The target is an archaeal thioredoxin family protein: MKLKVFVMDGCPNCPEAKRIAKEVAEELGLSYVEVDIGKPDGQIEGLMLQIASTPSIALEDEVLVRGRVLPKEELMREVLRRLEHRNDD

The starting antibody Fv, with heavy (H:) and light (L:) chains each numbered sequentially, is: VH: EVQLVQSGAEVKKPGASVKVSCKASGYTKTIGLIHWVRQAPGQGLEWIGGIVPTVRVAKYRQKFQGRVTMTADTSTSTVYMELSSLRSEDTAVYYCARLVIRLEEDGVSRNTYVWGQGTLVTVSS VL: DVQVTQSPSSLSASVGDRVTITCRSSQSLTDDSGNKYLSWYLHKPGKAPQLLIYEGSNRASGVPDRFSGSGSGTDFTLTISSLQPEDFATYYCMQNLGMQWTFGQGTKVEIK

Predicted starting complex, target first:
Amino acid sequence: MKLKVFVMDGCPNCPEAKRIAKEVAEELGLSYVEVDIGKPDGQIEGLMLQIASTPSIALEDEVLVRGRVLPKEELMREVLRRLEHRNDD
Amino acid sequence: EVQLVQSGAEVKKPGASVKVSCKASGYTKTIGLIHWVRQAPGQGLEWIGGIVPTVRVAKYRQKFQGRVTMTADTSTSTVYMELSSLRSEDTAVYYCARLVIRLEEDGVSRNTYVWGQGTLVTVSS
Amino acid sequence: DVQVTQSPSSLSASVGDRVTITCRSSQSLTDDSGNKYLSWYLHKPGKAPQLLIYEGSNRASGVPDRFSGSGSGTDFTLTISSLQPEDFATYYCMQNLGMQWTFGQGTKVEIK
């Protein structure tokens, strides 16, 4: 399961978002992935998820955070909420 | 290497409680999500629940809801599983486990679970 | 809750045999991105469970090539291409679609 951070060059808040997402992914046993929306492959993926700003964070294809940094504990709770719903199918 | 070290074997009477500890040792920054699994004699593996220490969120298998409590002490990198109202069928080896995803030694991402050594809990009259 | 059922519950085999164990879940363990939330474990008495296969088909570190996993959706298979003396054990599939784990009931592989 992938925790994705959508970033681009010159994004002032992206370094902090990357750090927080790496910590959350490590603690929850998720794969950490950076998606550079300034590059061809990342641009396509960003369009598919309607990413209009950076930093943004998604769990697989579900966008959790758009265009801002979410504190670590808040991001962790958002991820855990989605993990609980996977067992409710 | 990261290791999970559990507390020693316990003998309890029916109706008592047991608290098993699981300490992360070695070079680790945080504990992360810890799962608890047991195996009773002659039985299969059974998931009990899991805890995320940083936010103190725990999820339990419905069968154990109301009898199990998982807690964490992040300052000692230790999690605890407490099972109350013990019955003879709670006799089992109890394991803690954590997923570790490491980039490389040979440039390959490798998933593994680190398991504690197990804690035998015996419930007998 | 997601349930998983293994088949067979036990089997007898000789060293060198090909062994196939199946796991069926009550709901799909494959998401829209093609990720597979099924693992296979080997378990021997007195030892911690050993991960063999994760994410449906990936061998864990140090697991020999004779172990392979396949399948998708609700149906998954563990294959041991040539059974070795150390492979006589109980095998479990486990789903991890969300935070909750569910183990299959186990398949005991015994010496014939």
């Amino acid at each position: 399961m992938k925790l994705k951070v959508f970033v681009m060059d010159g994004c002032p808040n992206c370094p902090e978002a990357k750090r927080i997402a790496k910590e959350v992914a490590e603690e929850l046993g998720l794969s950490y992935v950076e998606v550079d929306i300034g590059k061809p492959d990342g641009q396509i993926e960003g369009l598919m998820l309607q990413i209009a700003s950076t930093p943004s964070i998604a769990l697989e294809d579900e966008v959790l955070v758009r265009g801002r940094v979410l504190p670590k504990e808040e991001l962790m709770r958002e991820v855990l909420r989605r993990l609980e719903h996977r067992n409710d199918d | 290497e990261v290791q999970l070290v559990q507390s020693g074997a316990e003998v309890k009477k029916p109706g008592a409680s047991v608290k098993v500890s699981c300490k992360a040792s070695g070079y680790t920054k945080t504990i992360g999500l810890i799962h608890w699994v047991r195996q009773a004699p002659g039985q299969g593996l059974e998931w009990i629940g899991g805890i995320v220490p940083t936010v103190r969120v725990a999820k339990y298998r419905q069968k154990f809801q109301g009898r199990v409590t998982m807690t964490a002490d992040t300052s000692t990198s230790t999690v605890y599983m407490e099972l109350s109202s013990l019955r003879s069928e709670d006799t089992a080896v109890y394991y803690c486990a954590r997923l570790v995803i490491r980039l490389e030694e040979d440039g390959v991402s490798r998933n593994t679970y680190v398991w504690g050594q197990g804690t035998l809990v015996t419930v007998s009259s | 809750d997601v349930q998983v059922t293994q088949s067979p519950s036990s089997l007898s085999a000789s060293v060198g045999d090909r062994v196939t164990i199946t796991c069926r879940s009550s709901q799909s363990l494959t998401d829209d991105s093609g990720n597979k939330y099924l693992s296979w474990y080997l378990h021997k008495p007195g030892k911690a469970p050993q991960l063999l296969i994760y994410e449906g088909s990936n061998r864990a570190s140090g697991v020999p090539d004779r172990f392979s996993g396949s399948g998708s959706g609700t149906d998954f298979t563990l294959t041991i291409s040539s059974l070795q003396p150390e492979d006589f054990a109980t095998y479990y599939c486990m789903q991890n679609l969300g935070m909750q784990w569910t183990f299959g009931q186990g398949t005991k592989v015994e010496i014939k």

All structures and binding effects described here are computed predictions, not measurements.

What happens if we combine H:Thr30Ser with L:Tyr37Leu? The threonine, in CDR-H1, hydrogen-bonds to target Glu27, while the tyrosine, in CDR-L1, lies against target Met1 and hydrogen-bonds to Arg86.

Result: The variant ranks far lower, and the start remains the incumbent, our best design so far. No reliable binding arrangement emerges. Leucine lacks tyrosine's ring and hydroxyl, a plausible cost, but either substitution could be responsible.

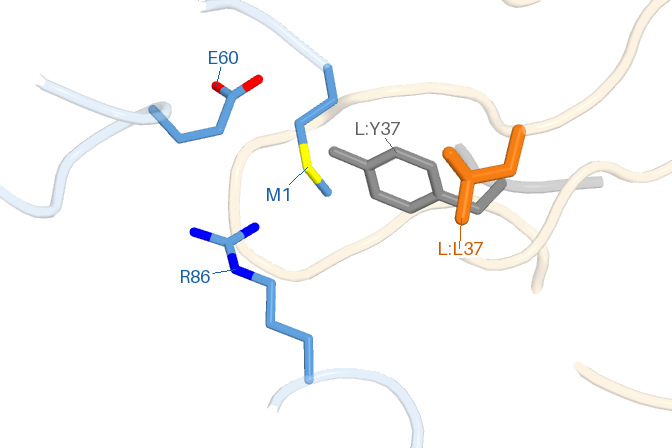
L:Tyr37Leu near target Met1, Glu60 and Arg86, with the old side chain gray, the new one orange and target residues blue. In every panel, a dashed line is a polar contact in that particular model; some don't hold up in repeat predictions, and the text doesn't count them.

How about H:Leu103Ile with H:Ser109Asp, at CDR-H3 positions that make no consistent contact with the target?

Result: This design is expected to be a stronger binder and becomes the incumbent, carrying both substitutions forward. Neither new residue settles against the target, so the contacts do not explain the gain.

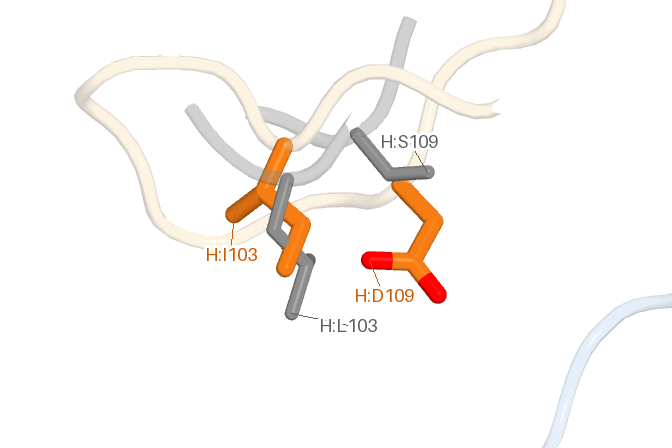
H:Ser109Asp and H:Leu103Ile, with no target residue near enough to draw.

In CDR-L3, L:Gly98 grazes target Leu83, Arg86 and Asn87, and L:Gln100 rests against Asn87. What do L:Gly98Asn and L:Gln100Asn do together?

Result: The modelled interaction gets much weaker, and the antibody cannot be placed with confidence. Adding a side chain at the glycine may crowd the target or strain the loop, though the shortened amide at L:100 could also contribute.

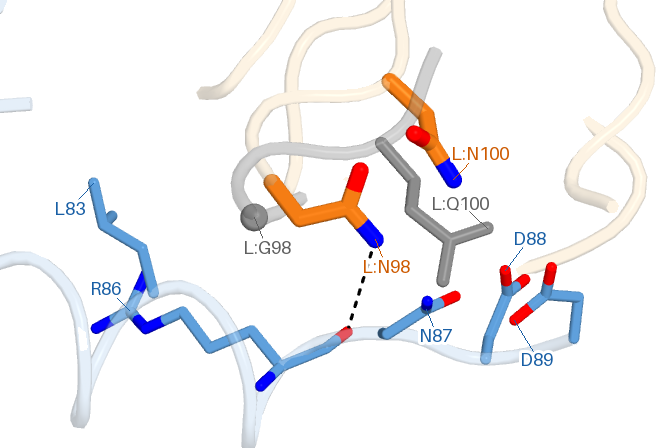
L:Gly98Asn and L:Gln100Asn beside target Leu83, Arg86 and Asn87.

H:Val57, in CDR-H2, touches Leu80 on a target helix. What would you expect from H:Val57Tyr?

Result: The ranking is about the same, so the incumbent stays. Tyrosine keeps the Leu80 contact and reaches target Glu84, packing against it and forming a hydrogen bond. However, H:Lys59 loses its salt bridge to Glu84, and packing is lost between H:Ile101 and target Leu30 and between L:Gln100 and target Asn87. The gains and losses seem to cancel.

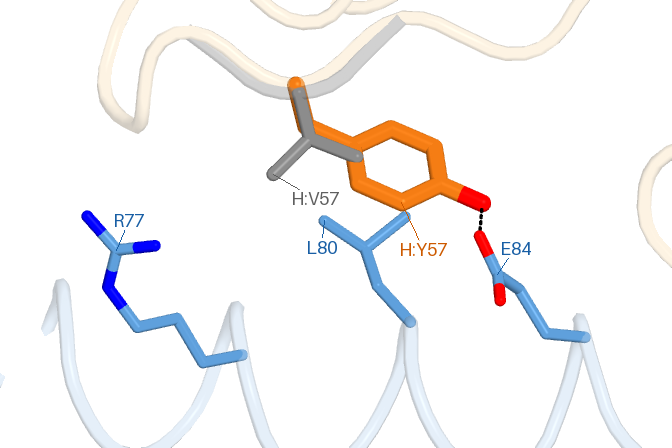
H:Val57Tyr with target Arg77, Leu80 and Glu84.

Nearby, H:Val55 nestles among the target's helical Glu73, Met76 and Arg77, with a backbone hydrogen bond to Arg77. How does H:Val55Tyr fare alongside L:Gln100Thr, which replaces the glutamine lying against target Asn87?

Result: The pair ranks far below the incumbent, with no dependable model of the complex. A site that fits compact valine may have no room for an aromatic ring, but this round does not separate the substitutions.

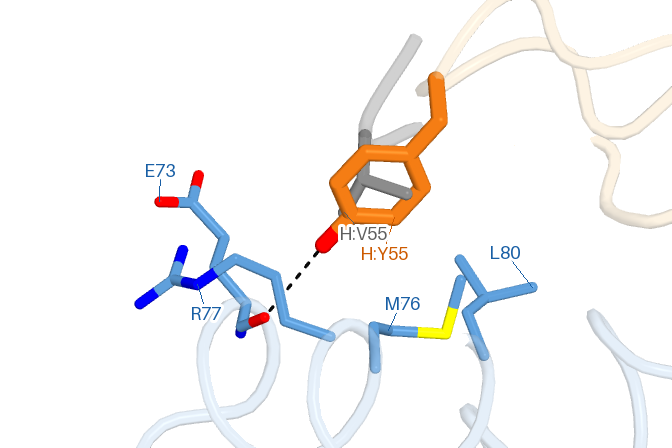
H:Val55Tyr among target Glu73, Met76, Arg77 and Leu80.

What follows from H:Thr54Asn plus L:Gln27Tyr? The CDR-H2 threonine hydrogen-bonds to target Glu27 and touches Met76, whereas the CDR-L1 glutamine only brushes target Asp89.

Result: A much weaker binder is expected, and its position on the target is uncertain. Threonine offers a hydroxyl to the carboxylate and a methyl group to nonpolar neighbours, a combination asparagine lacks. That makes H:54 the likelier cause, without clearing the new tyrosine.

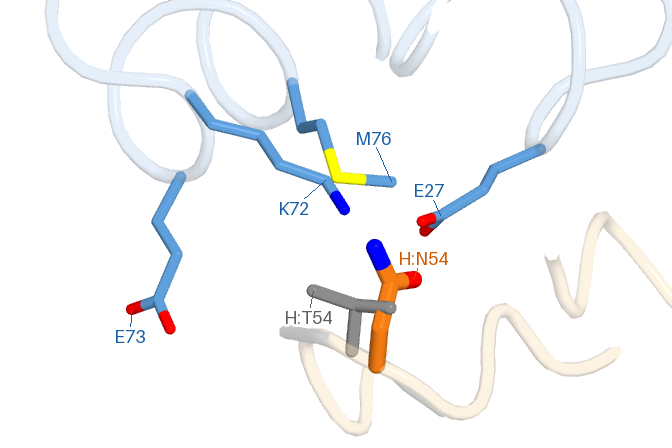
H:Thr54Asn overlaid on the earlier pose, near target Glu27 and Met76.

H:Gly32, in CDR-H1, makes only glancing contact with target Glu27. What does H:Gly32Arg do beside this acidic residue?

Result: The modelled interaction weakens sharply, leaving no well-defined complex. Opposite charges help only if the side chain fits, and this position may need glycine's small size or backbone freedom. Its neighbour H:Leu33 hydrogen-bonds to Glu27 backbone to backbone, a close approach that bulk could disturb.

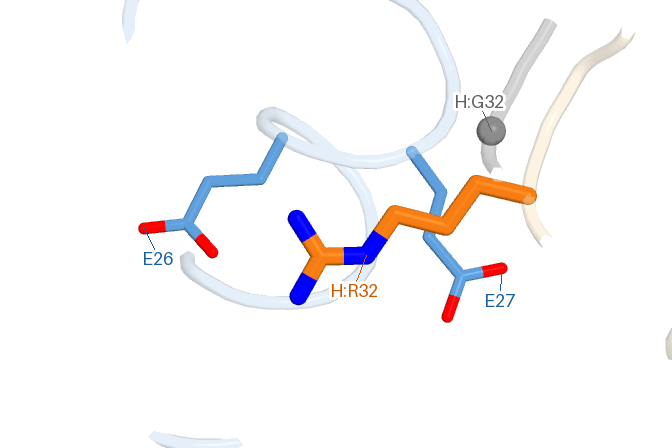
H:Gly32Arg next to target Glu26 and Glu27.

Suppose we make H:Thr54Leu and H:Val55Glu together. The threonine contacts target Glu27 and Met76, and the valine contacts Glu73, Met76 and Arg77. Which way does the ranking move?

Result: The variant ranks far lower, and no trustworthy contacts can be read from it. Leucine cannot supply threonine's side-chain hydrogen bond, and glutamate would bring negative charge near target Glu73, even with Arg77 close by. Either could account for the drop.

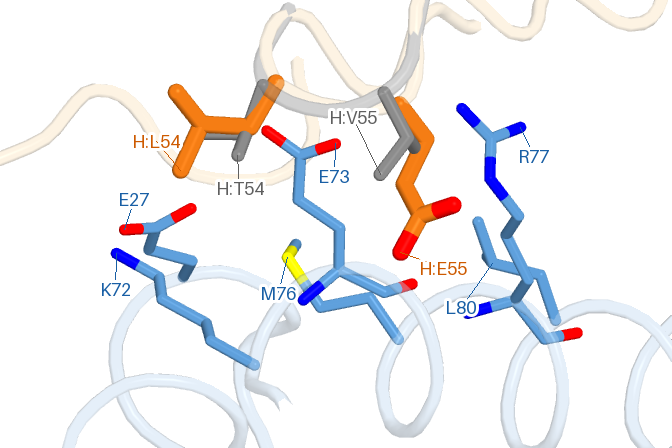
H:Val55Glu and H:Thr54Leu overlaid on the earlier pose, with target Glu27, Glu73, Met76 and Arg77.

What about L:Gly98Ser alone, adding a small side chain where glycine skims target Leu83, Arg86 and Asn87?

Result: This is expected to be a far weaker binder, with no settled placement on the target. Here the loss belongs to a single substitution. The loop probably needs glycine's flexibility or lack of bulk, which would also fit the earlier round with asparagine here.

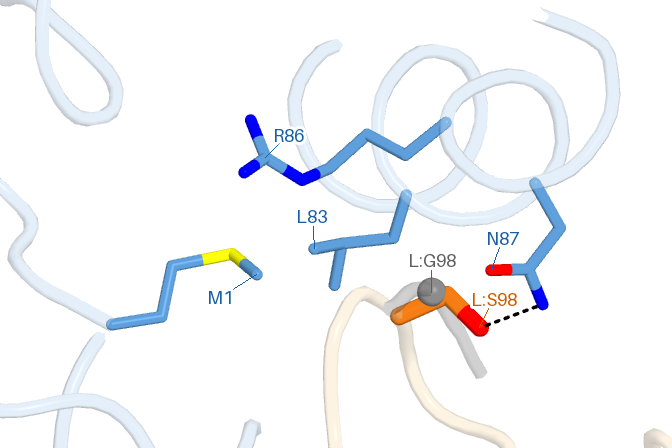
L:Gly98Ser with target Met1, Leu83, Arg86 and Asn87.

L:Ser33, in CDR-L1, hydrogen-bonds to Asp61 in a target loop. How does L:Ser33Thr, which keeps the hydroxyl and adds a methyl group, compare?

Result: It ranks much lower, and the prediction gives no clear binding mode. Branching may misalign the hydroxyl or alter the loop's shape, although the contacts do not explain so large an effect.

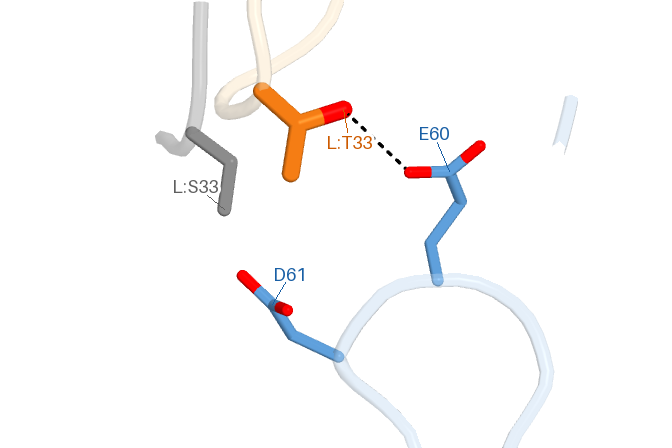
L:Ser33Thr beside target Glu60 and Asp61.

What do you predict for H:Thr30Asn with L:Met99Leu? The threonine both touches and hydrogen-bonds to target Glu27, while the CDR-L3 methionine sits loosely by target Leu80, Leu83 and Asn87.

Result: The modelled interaction gets stronger, and both substitutions enter the incumbent. H:Asn30 preserves the Glu27 contacts. L:Leu99 now fits against Leu80 and Leu83 and makes a backbone hydrogen bond to Asn87, though L:Gln100 stops packing against Asn87. A snugger hydrophobic fit on the helix is a reasonable explanation, but neither substitution is tested alone.

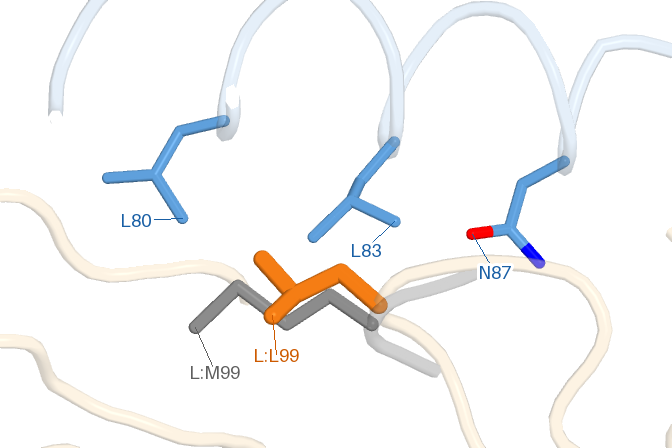
L:Met99Leu with target Leu80, Leu83 and Asn87.

From this incumbent, where does H:Gly32Tyr with L:Leu99Met lead? The glycine lightly touches target Glu27, and the leucine engages target Leu80, Leu83 and Asn87.

Result: The design ranks far lower and has no convincing bound arrangement. Restoring methionine may give up some packing, yet earlier incumbents accommodate it. Since arginine at H:32 is also poorly tolerated, the bulky tyrosine is the main suspect.

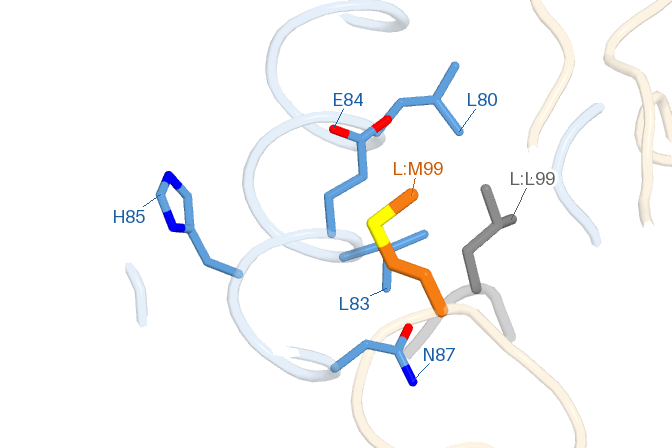
L:Leu99Met overlaid on the earlier pose, near target Leu80, Leu83 and Asn87.

H:Arg98, in CDR-H3, forms a salt bridge with target Glu26. In the incumbent, L:Tyr37 lies against target Met1 and Arg86 and hydrogen-bonds to Glu60 and Arg86. What comes of H:Arg98Asn with L:Tyr37Trp?

Result: We expect a much weaker binder, whose contacts cannot be assigned reliably. Asparagine removes the charge that complements Glu26, and tryptophan trades the hydroxyl for a larger ring system. Both could hurt, and their shares are unknown.

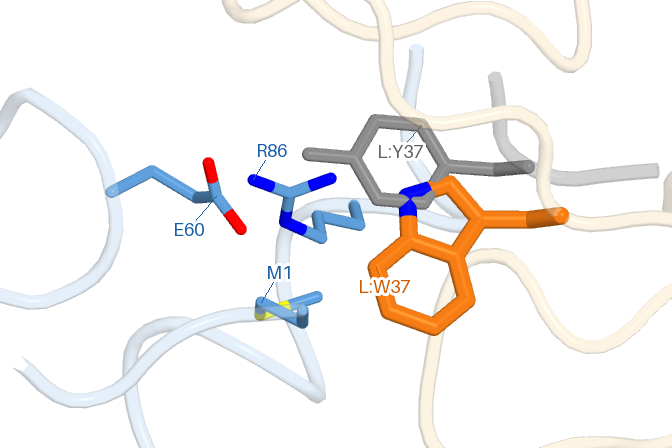
L:Tyr37Trp beside target Met1, Glu60 and Arg86.

L:Gln100 now meets target Asn87 through a backbone hydrogen bond. What is the effect of L:Gln100Phe?

Result: The modelled interaction is essentially unchanged, and the incumbent keeps glutamine. Phenylalanine retains the backbone bond and adds packing against Asn87, while L:Tyr37 loses its hydrogen bond to target Glu60. A backbone contact can survive a change of side chain, and the other differences may offset each other.

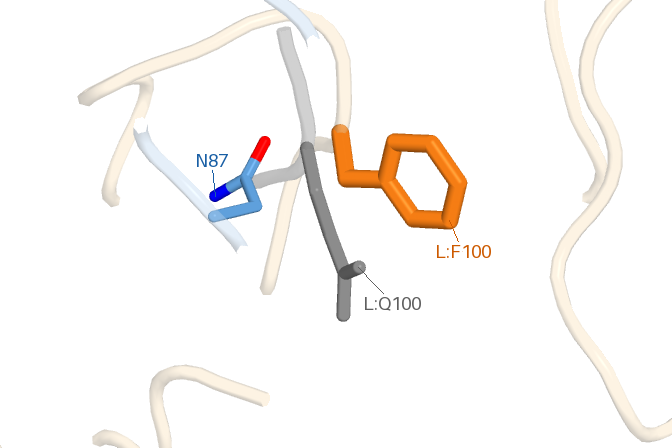
L:Gln100Phe next to target Asn87.

In CDR-H3, H:Leu99 rests on Gly29 in a target loop. How does H:Leu99Pro turn out?

Result: It ranks far higher and becomes the incumbent. Proline still contacts Gly29, H:Asn111 gains a hydrogen bond to that glycine's backbone, and L:Asp31 gains a salt bridge to target Arg86. Hydrogen bonds are lost between L:Tyr37 and target Glu60 and between L:Glu55 and the backbone of target Met1. Proline restricts the backbone, so it may hold CDR-H3 in a shape that seats both chains better.

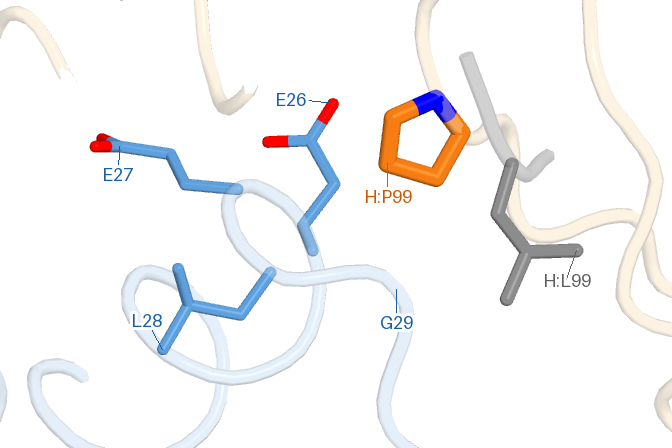
H:Leu99Pro with target Glu26, Glu27, Leu28 and Gly29.

The best design of the series ranks far above the start and has a confidently predicted interface. It carries H:Thr30Asn, H:Leu99Pro, H:Leu103Ile, H:Ser109Asp and L:Met99Leu: VH: EVQLVQSGAEVKKPGASVKVSCKASGYTKNIGLIHWVRQAPGQGLEWIGGIVPTVRVAKYRQKFQGRVTMTADTSTSTVYMELSSLRSEDTAVYYCARPVIRIEEDGVDRNTYVWGQGTLVTVSS VL: DVQVTQSPSSLSASVGDRVTITCRSSQSLTDDSGNKYLSWYLHKPGKAPQLLIYEGSNRASGVPDRFSGSGSGTDFTLTISSLQPEDFATYYCMQNLGLQWTFGQGTKVEIK

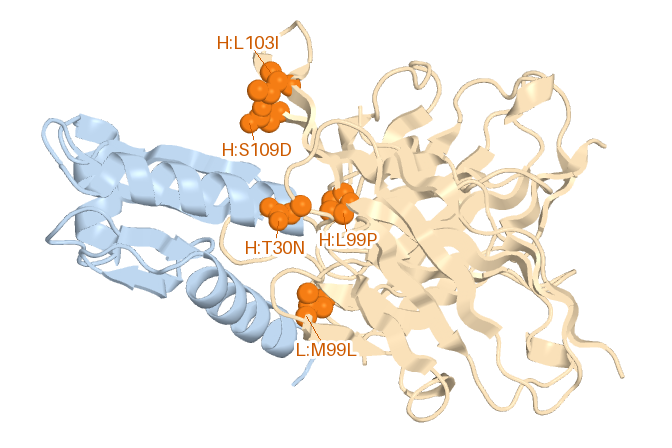
The whole final complex, with the target pale blue, the binder pale orange and side chains that differ from the start as orange spheres.

So what does this target want from a binder? The predictions favor polar partners for its acidic helix: H:Lys29 and H:Arg98 for target Glu23 and Glu26, and H:Asn30, H:Thr54 and the H:Leu33 backbone for Glu27. On the target's hydrophobic patch of Leu28, Met76, Leu80 and Leu83, they favor aliphatic side chains, namely valines at H:52, H:55 and H:57 and leucine at L:99, with H:Lys59 pairing with target Glu84 alongside. Around target Met1, Glu60 and Arg86, the preferred design uses L:Asp31, L:Asn35, L:Tyr37 and L:Leu97. Proline at H:99, against target Gly29, gives the clearest predicted gain from a single substitution.

The predictions argue against replacing the glycines at H:32 and L:98, or exchanging L:Ser33 for threonine. More tentatively, because the evidence comes from paired substitutions, they discourage disturbing H:Thr54, H:Val55, H:Arg98 and L:Tyr37. Aromatic rings at H:57 and L:100 add local contacts while others are lost, and bring no predicted advantage.